# Shaping a minibinder for a nuclease domain

The target is a Phage-Barnase-EndoU-ColicinE5/D-RelE like nuclease 2 domain-containing protein.

Target sequence: MESECIARSKNQVPIRLTEERWLHIVTSHTEMNGNILELIKTIEDPETITKGVSDELRCIRFFPNTHLGPKYLMVAYKELSPNDGFIITAYKTSTIRKLIGREIIWTKQS

Starting binder: QISITEILRRILDNGGSYEEILEELVEEMEKEGYKRRFARLIIRSIRKYYRNPDEIREFFYRILNQ

Predicted structure:
């Protein structure tokens, strides 16, 4: 049921990541190699959640010190039900601009 | 349930050799319900980029403090 759960979203939905999906992510976004722990933290403690394409959600978090310098991490995922969700993709980017162009659903208070 | 942040803190408190850090990460993740195969995927990624225990500890420290 939750055998491949790597984290719980802000809505407390268990979010799955298979080995196959992870390999796909790092092949498509090589900057993610070696950084699955940052992905997990972004889901567990996002700074912003936006809508993505269709019914996707996106967790966004800034990391001032990555192996590539300061970067925003975006993790796209779906919540299929209160008890099931999964990772779609993730990548790092230097700017937040295009990420927050989508509808913001939640923001950590400052 | 213990978050990944707490697992990393426990590992940093213990110190250890390169291999001891990686073995402890696997053990702590399994205690929290992560599959061993998934923990090993994380270890493989770490081995690709970090060559000694100081580099691994610095990586964990950065995750904890960001």
């Amino acid at each position: 049921m939750e055998s491949e759960c790597i984290a719980r979203s802000k809505n407390q939905v268990p979010i799955r990541l298979t080995e196959e999906r992870w390999l796909h992510i790092v092949t498509s976004h090589t900057e993610m190699n070696g950084n699955i722990l940052e992905l997990i933290k972004t889901i567990e403690d996002p700074e912003t959640i936006t809508k993505g394409v269709s019914d996707e959600l996106r967790c966004i978090r800034f990391f001032p010190n990555t192996h590539l310098g300061p970067k925003y991490l975006m993790v796209a995922y779906k919540e299929l039900s209160p008890n099931d969700g999964f990772i779609i993709t993730a990548y790092k980017t230097s700017t937040i601009r295009k990420l927050i162009g989508r509808e913001i659903i939640w923001t950590k208070q400052s | 349930q213990i978050s990944i942040t707490e697992i990393l803190r426990r590992i940093l408190d213990n110190g250890g050799s390169y291999e001891e850090i990686l073995e402890e990460l696997v053990e702590e993740m399994e205690k929290e319900g992560y599959k061993r195969r998934f923990a090993r995927l994380i270890i493989r990624s770490i081995r690709k980029y970090y060559r000694n225990p100081d580099e691994i500890r610095e990586f964990f420290y950065r995750i904890l403090n960001q």

All structures and binding effects here come from computed models of the complex, not from measurements.

## Helix 4

What does R62L do in the binder's helix 4? Predicted affinity stays about the same, so the starting design remains the current lead. Leucine still rests against target N65 but lacks arginine's hydrogen bond to its backbone. The binder also shifts and trades contacts elsewhere, which may offset that loss.

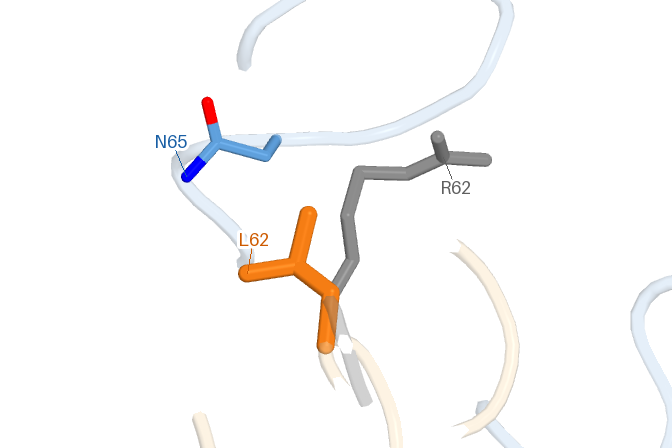
R62L beside target N65, with the old side chain in gray, the new one in orange and target residues in blue. Throughout, dashed lines are the polar contacts of just the one model drawn; some don't hold up in repeat predictions, and the text doesn't count them.

How does F59Y, on the same helix, fare? It is predicted to boost binding greatly and becomes the current lead. Phenylalanine lies against target L37. Tyrosine keeps that contact, adds packing against target E38, and hydrogen-bonds to E38 and the backbone of target G34. A ring tipped with a hydroxyl seems well suited to this hydrophobic spot with polar edges.

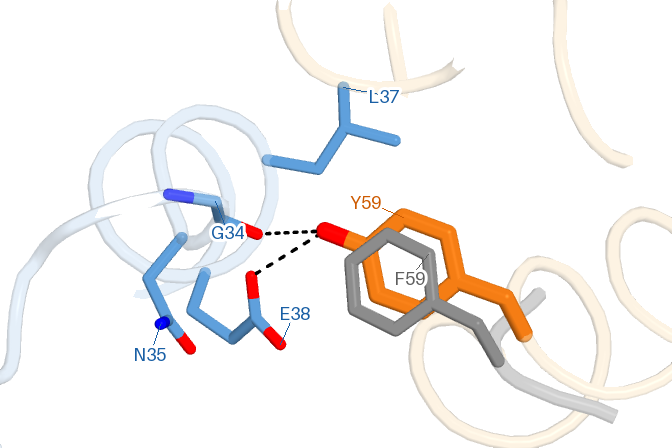
F59Y with target G34, N35, L37 and E38.

## Helix 1, helix 3 and the loop before it

What happens with I4E in helix 1? Computed binding drops sharply, and the mutant is set aside. Isoleucine sits against target I40 while its backbone hydrogen-bonds to target E44. With glutamate, the binder cannot be placed reliably. Losing a hydrophobic side chain is a likely cause, perhaps compounded by negative charge near E44.

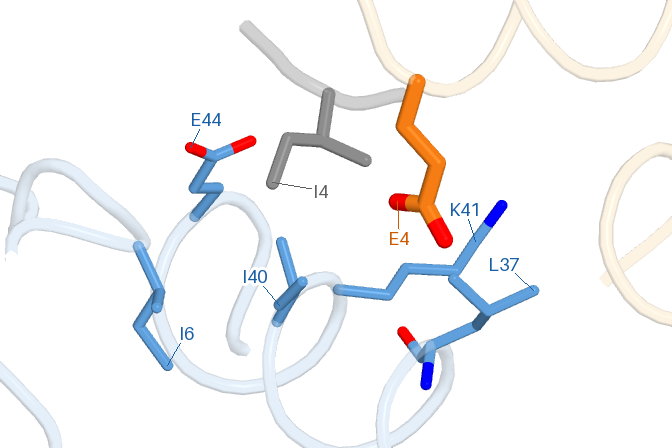
I4E with target I6, L37, I40, K41 and E44.

What about Y34R, in the loop before helix 3? Predicted affinity increases, and the substitution is kept. Tyrosine only grazes target C5 and I6, whereas arginine hydrogen-bonds to the I6 backbone and forms a salt bridge with target E44. A long, flexible side chain may reach this surface more easily than a ring, though contacts also change elsewhere.

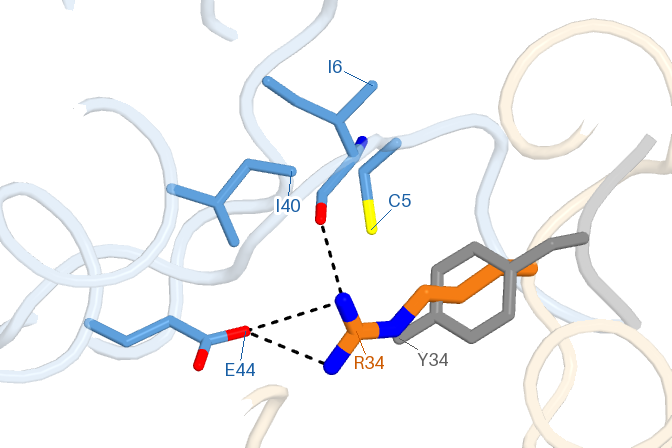
Y34R with target C5, I6, I40 and E44.

Does R44H in helix 3 make a difference? Computed binding is essentially unchanged, and arginine stays. The shorter histidine gives up the salt bridge with target E19 and finds no lasting partner. That bridge may be worth little, or a new contact between binder S45 and target W22 may compensate.

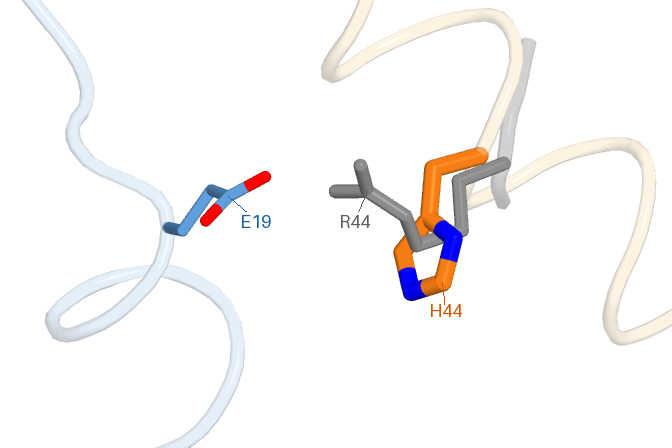
R44H beside target E19.

How does helix 1 respond to L8M? The mutant is predicted to bind more weakly and is dropped. Both side chains touch target L37, so the contacts alone do not explain the decline.

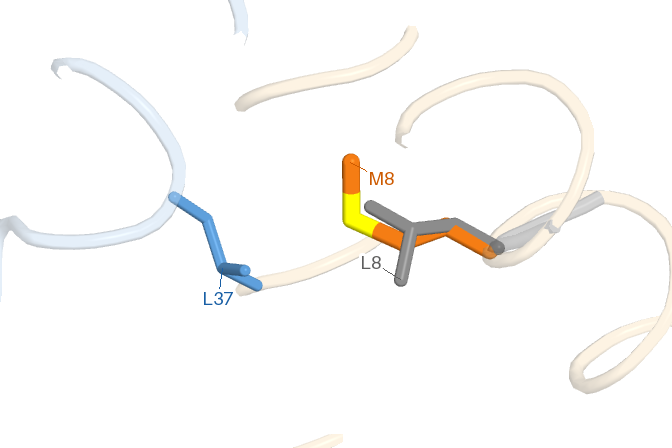
L8M beside target L37.

## The chain ends, loops and neighboring helices

What comes of Y49N+Y59L+Q66Y, spanning helix 3, helix 4 and the C-terminus? Predicted affinity decreases steeply, so the current lead stands. Binder N49 loses tyrosine's hydrogen bond to target N33. Binder L59 only brushes the surface, without the hydrogen bonds to target G34, L37 and E38. Binder Y66 loses the backbone bonds to target K41 and R61. Any of these losses could contribute.

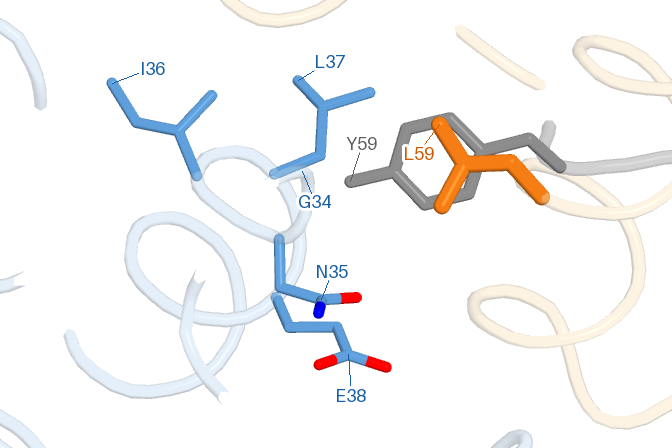
Y59L with target G34, N35, I36, L37 and E38.

And G33N+I63V+Q66S, in the loop, helix 4 and the C-terminus? This mutant is predicted to bind more tightly, and all three substitutions carry forward. Binder N33 hydrogen-bonds to target E2, which glycine hardly reaches, while binder V63 keeps isoleucine's contacts. Binder S66 lets go of target P64 and N65 but retains the backbone bonds and adds a hydrogen bond to target K41. The new polar contacts may help, but no single substitution can take the credit.

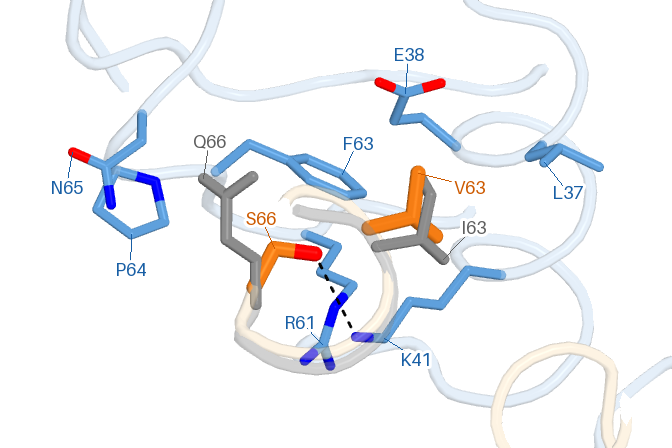
I63V+Q66S with target L37, E38, K41, R61, F63, P64 and N65.

Where does Q1M+N33G+Y49K leave the design? Computed binding goes down, and none of these is kept. At the N-terminus, methionine extends glutamine's contact with target R8 to C5 and A7. Binder G33 exchanges the hydrogen bond to target E2 for a backbone bond with target S3. Binder K49 still touches target G34 but no longer target N33. Their separate effects are unresolved.

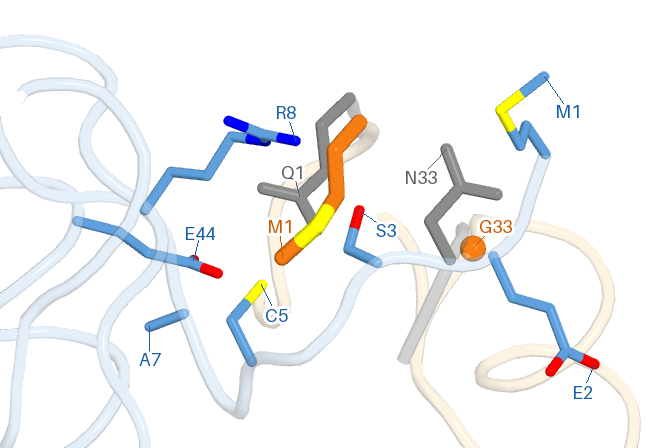
Q1M+N33G with target E2, S3, C5, A7 and R8.

What follows from R34L+K35Q+Y59K, in the loop and helix 4? The combination is predicted to diminish binding severely and is discarded. No dependable bound arrangement emerges. In the current lead, binder R34 and K35 form salt bridges with target E44 and E4, respectively, and binder Y59 covers target L37. Removing those charges while placing a lysine by the hydrophobic L37 plausibly disturbs both regions.

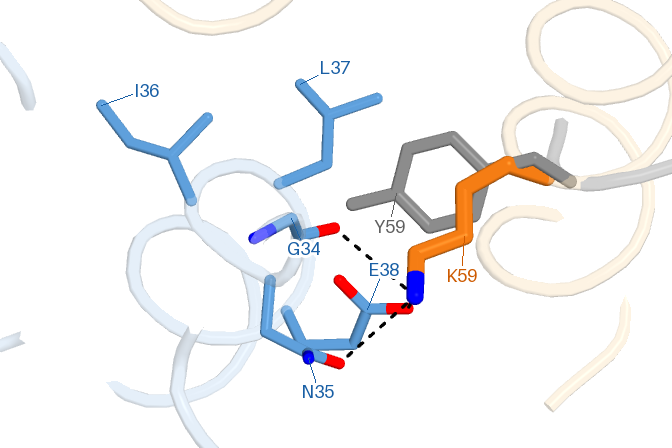
Y59K with target G34, N35, I36, L37 and E38.

How does Y59F+F60Y+S66D compare with the current lead? Predicted affinity falls far below it, and the mutant is rejected. Its position on the target is uncertain, so only the old contacts offer clues. Binder position 59 loses its hydrogen-bonding hydroxyl, position 60 gains a polar group near target L37, and aspartate replaces the serine bonded to target K41.

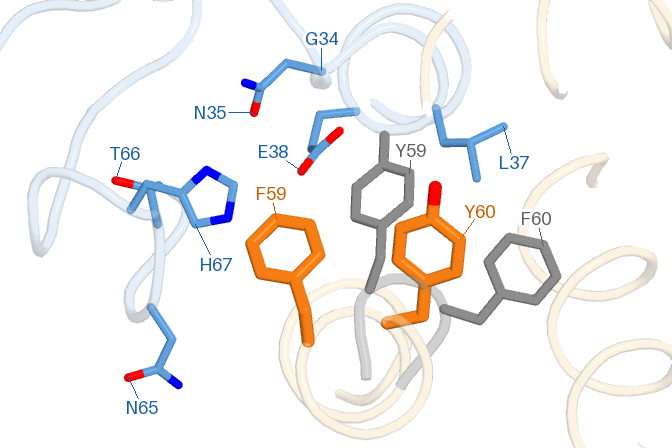
Y59F+F60Y, laid onto the current lead's pose, with target G34, N35, L37, E38 and N65.

## Around target I6, L37 and I40

What is the effect of I42W in helix 3? Computed binding goes down markedly, so isoleucine stays. It nestles among target I6, I36 and I40, whereas tryptophan contacts only I36. Binder Y50 also loses its hydrogen bond to the backbone of target G34. The indole is probably too bulky for this hydrophobic patch.

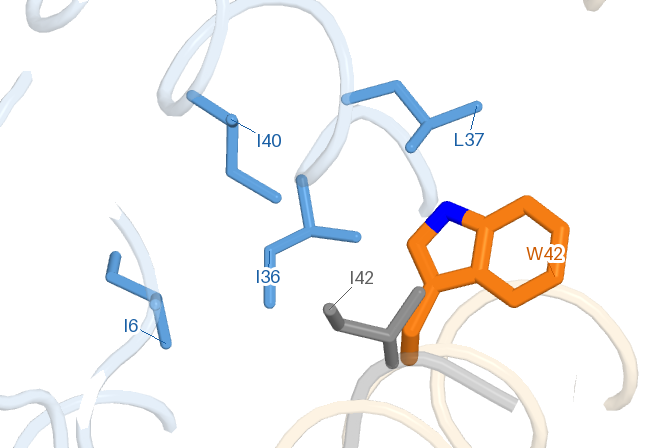
I42W with target I6, I36, L37 and I40.

What does Y59F do on its own? The mutant is predicted to bind far more weakly, and tyrosine is retained. Phenylalanine lies against target G34, N35 and L37, but the hydrogen bonds to target E38 and the G34 and L37 backbone disappear. Since only the hydroxyl is removed, this result and the earlier F59Y both point to that group as a major contributor.

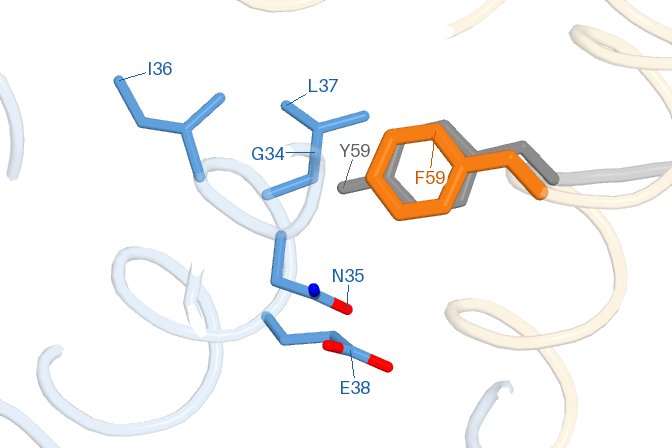
Y59F with target G34, N35, I36, L37 and E38.

How does R34Y+Y49R+S66Q turn out? Predicted affinity decreases greatly, leaving the current lead in place. Binder R49 gains a hydrogen bond to target H67, and binder Q66 recovers target P64 and N65 at the cost of serine's bond to target K41. Binder Y34 loses arginine's bonds to target I6 and E44, and binder Q1 and I4 shed contacts too. Undoing Y34R probably contributes, though its share is unknown.

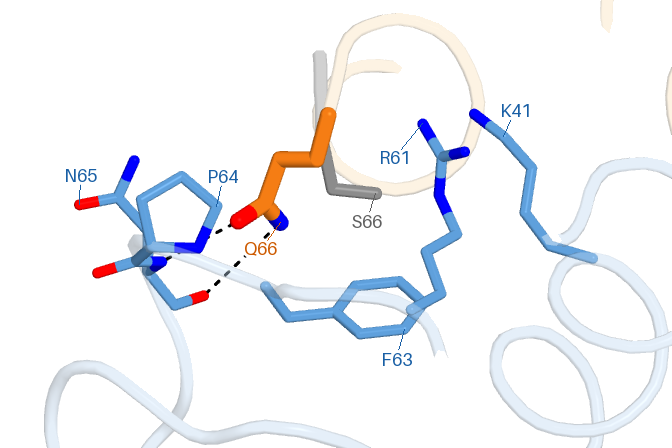
S66Q with target K41, R61, F63, P64 and N65.

What about I4N+R37K+Y49T, across helices 1 and 3? Computed binding plunges, and the mutant is not kept. The model cannot settle on a placement for it. In the current lead, binder I4 contacts target L37, I40, K41 and E44, binder R37 pairs with target E4, and binder Y49 lies over target N33 and G34. A polar residue at position 4 recalls I4E, but the other substitutions may matter as well.

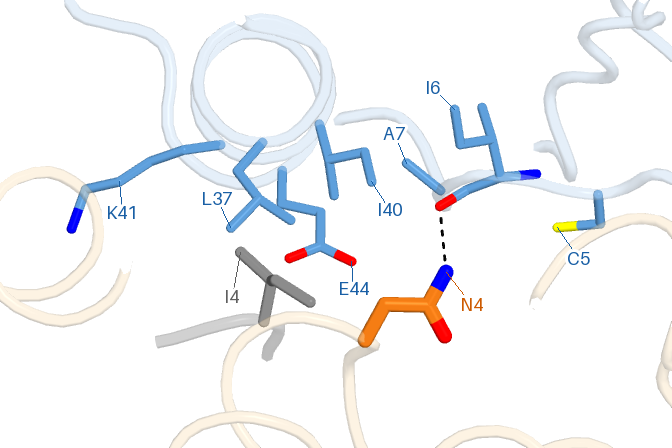
I4N with target I6, L37, I40, K41 and E44.

What does L8A do in helix 1? It is predicted to diminish binding, so leucine remains. Alanine no longer holds target L37, and binder T5 loses touch with target K41. Because methionine also fares worse, leucine's particular size and branched shape seem to matter.

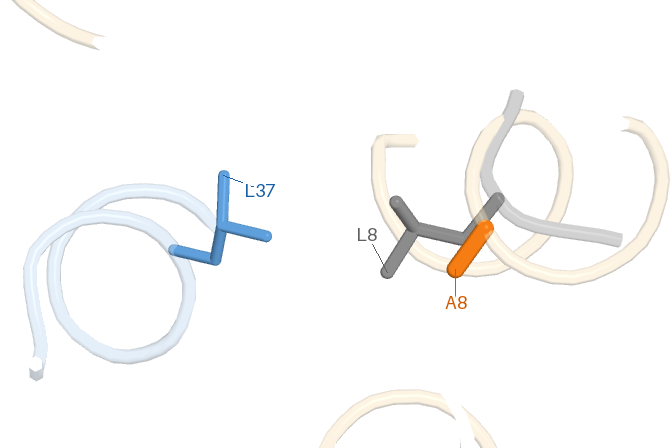
L8A beside target L37.

How does the binder's loop respond to R34M? Predicted affinity is about level, and arginine is retained. Methionine leans against target I6 but makes neither the hydrogen bond to its backbone nor the salt bridge with target E44. The benefit of Y34R may therefore owe more to reaching I6 than to charge.

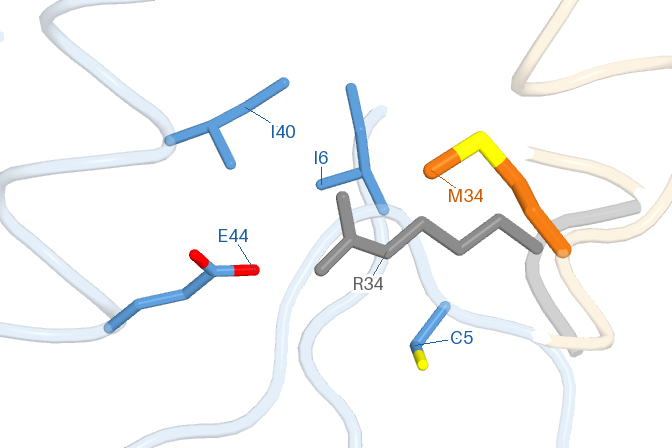
R34M with target C5, I6, I40 and E44.

## What the target wants from a binder

The best design overall carries G33N+Y34R+F59Y+I63V+Q66S and is predicted to bind far more tightly than the start, with a confidently modelled interface.

Final binder: QISITEILRRILDNGGSYEEILEELVEEMEKENRKRRFARLIIRSIRKYYRNPDEIREYFYRVLNS

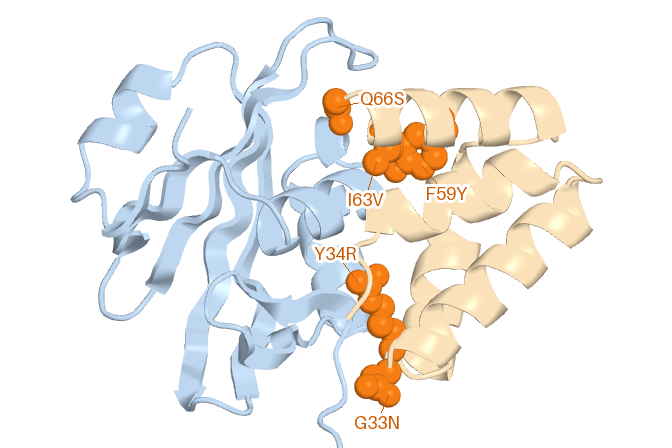
The final complex, with the target in pale blue, the binder in pale orange and side chains that differ from the start as orange spheres.

The predictions favor a binder that covers target I6, I36, L37 and I40 with closely fitting aliphatic side chains: isoleucine at binder positions 4 and 42, and leucine at 8. Their clearest preference is tyrosine at 59, which combines packing against target L37 with hydrogen bonds to target E38 and the nearby backbone.

At the rim, they favor a long, flexible residue at binder position 34, either arginine or methionine. Binder N33, V63 and S66 are supported as a group, while positions 44 and 62 tolerate the replacements tried. Binder Y49 is prudent to keep, although it is never tested alone.

The predictions argue against acidic or otherwise polar residues at binder position 4, alanine or methionine at 8, a bulky ring at 42, and any loss of the hydroxyl at 59.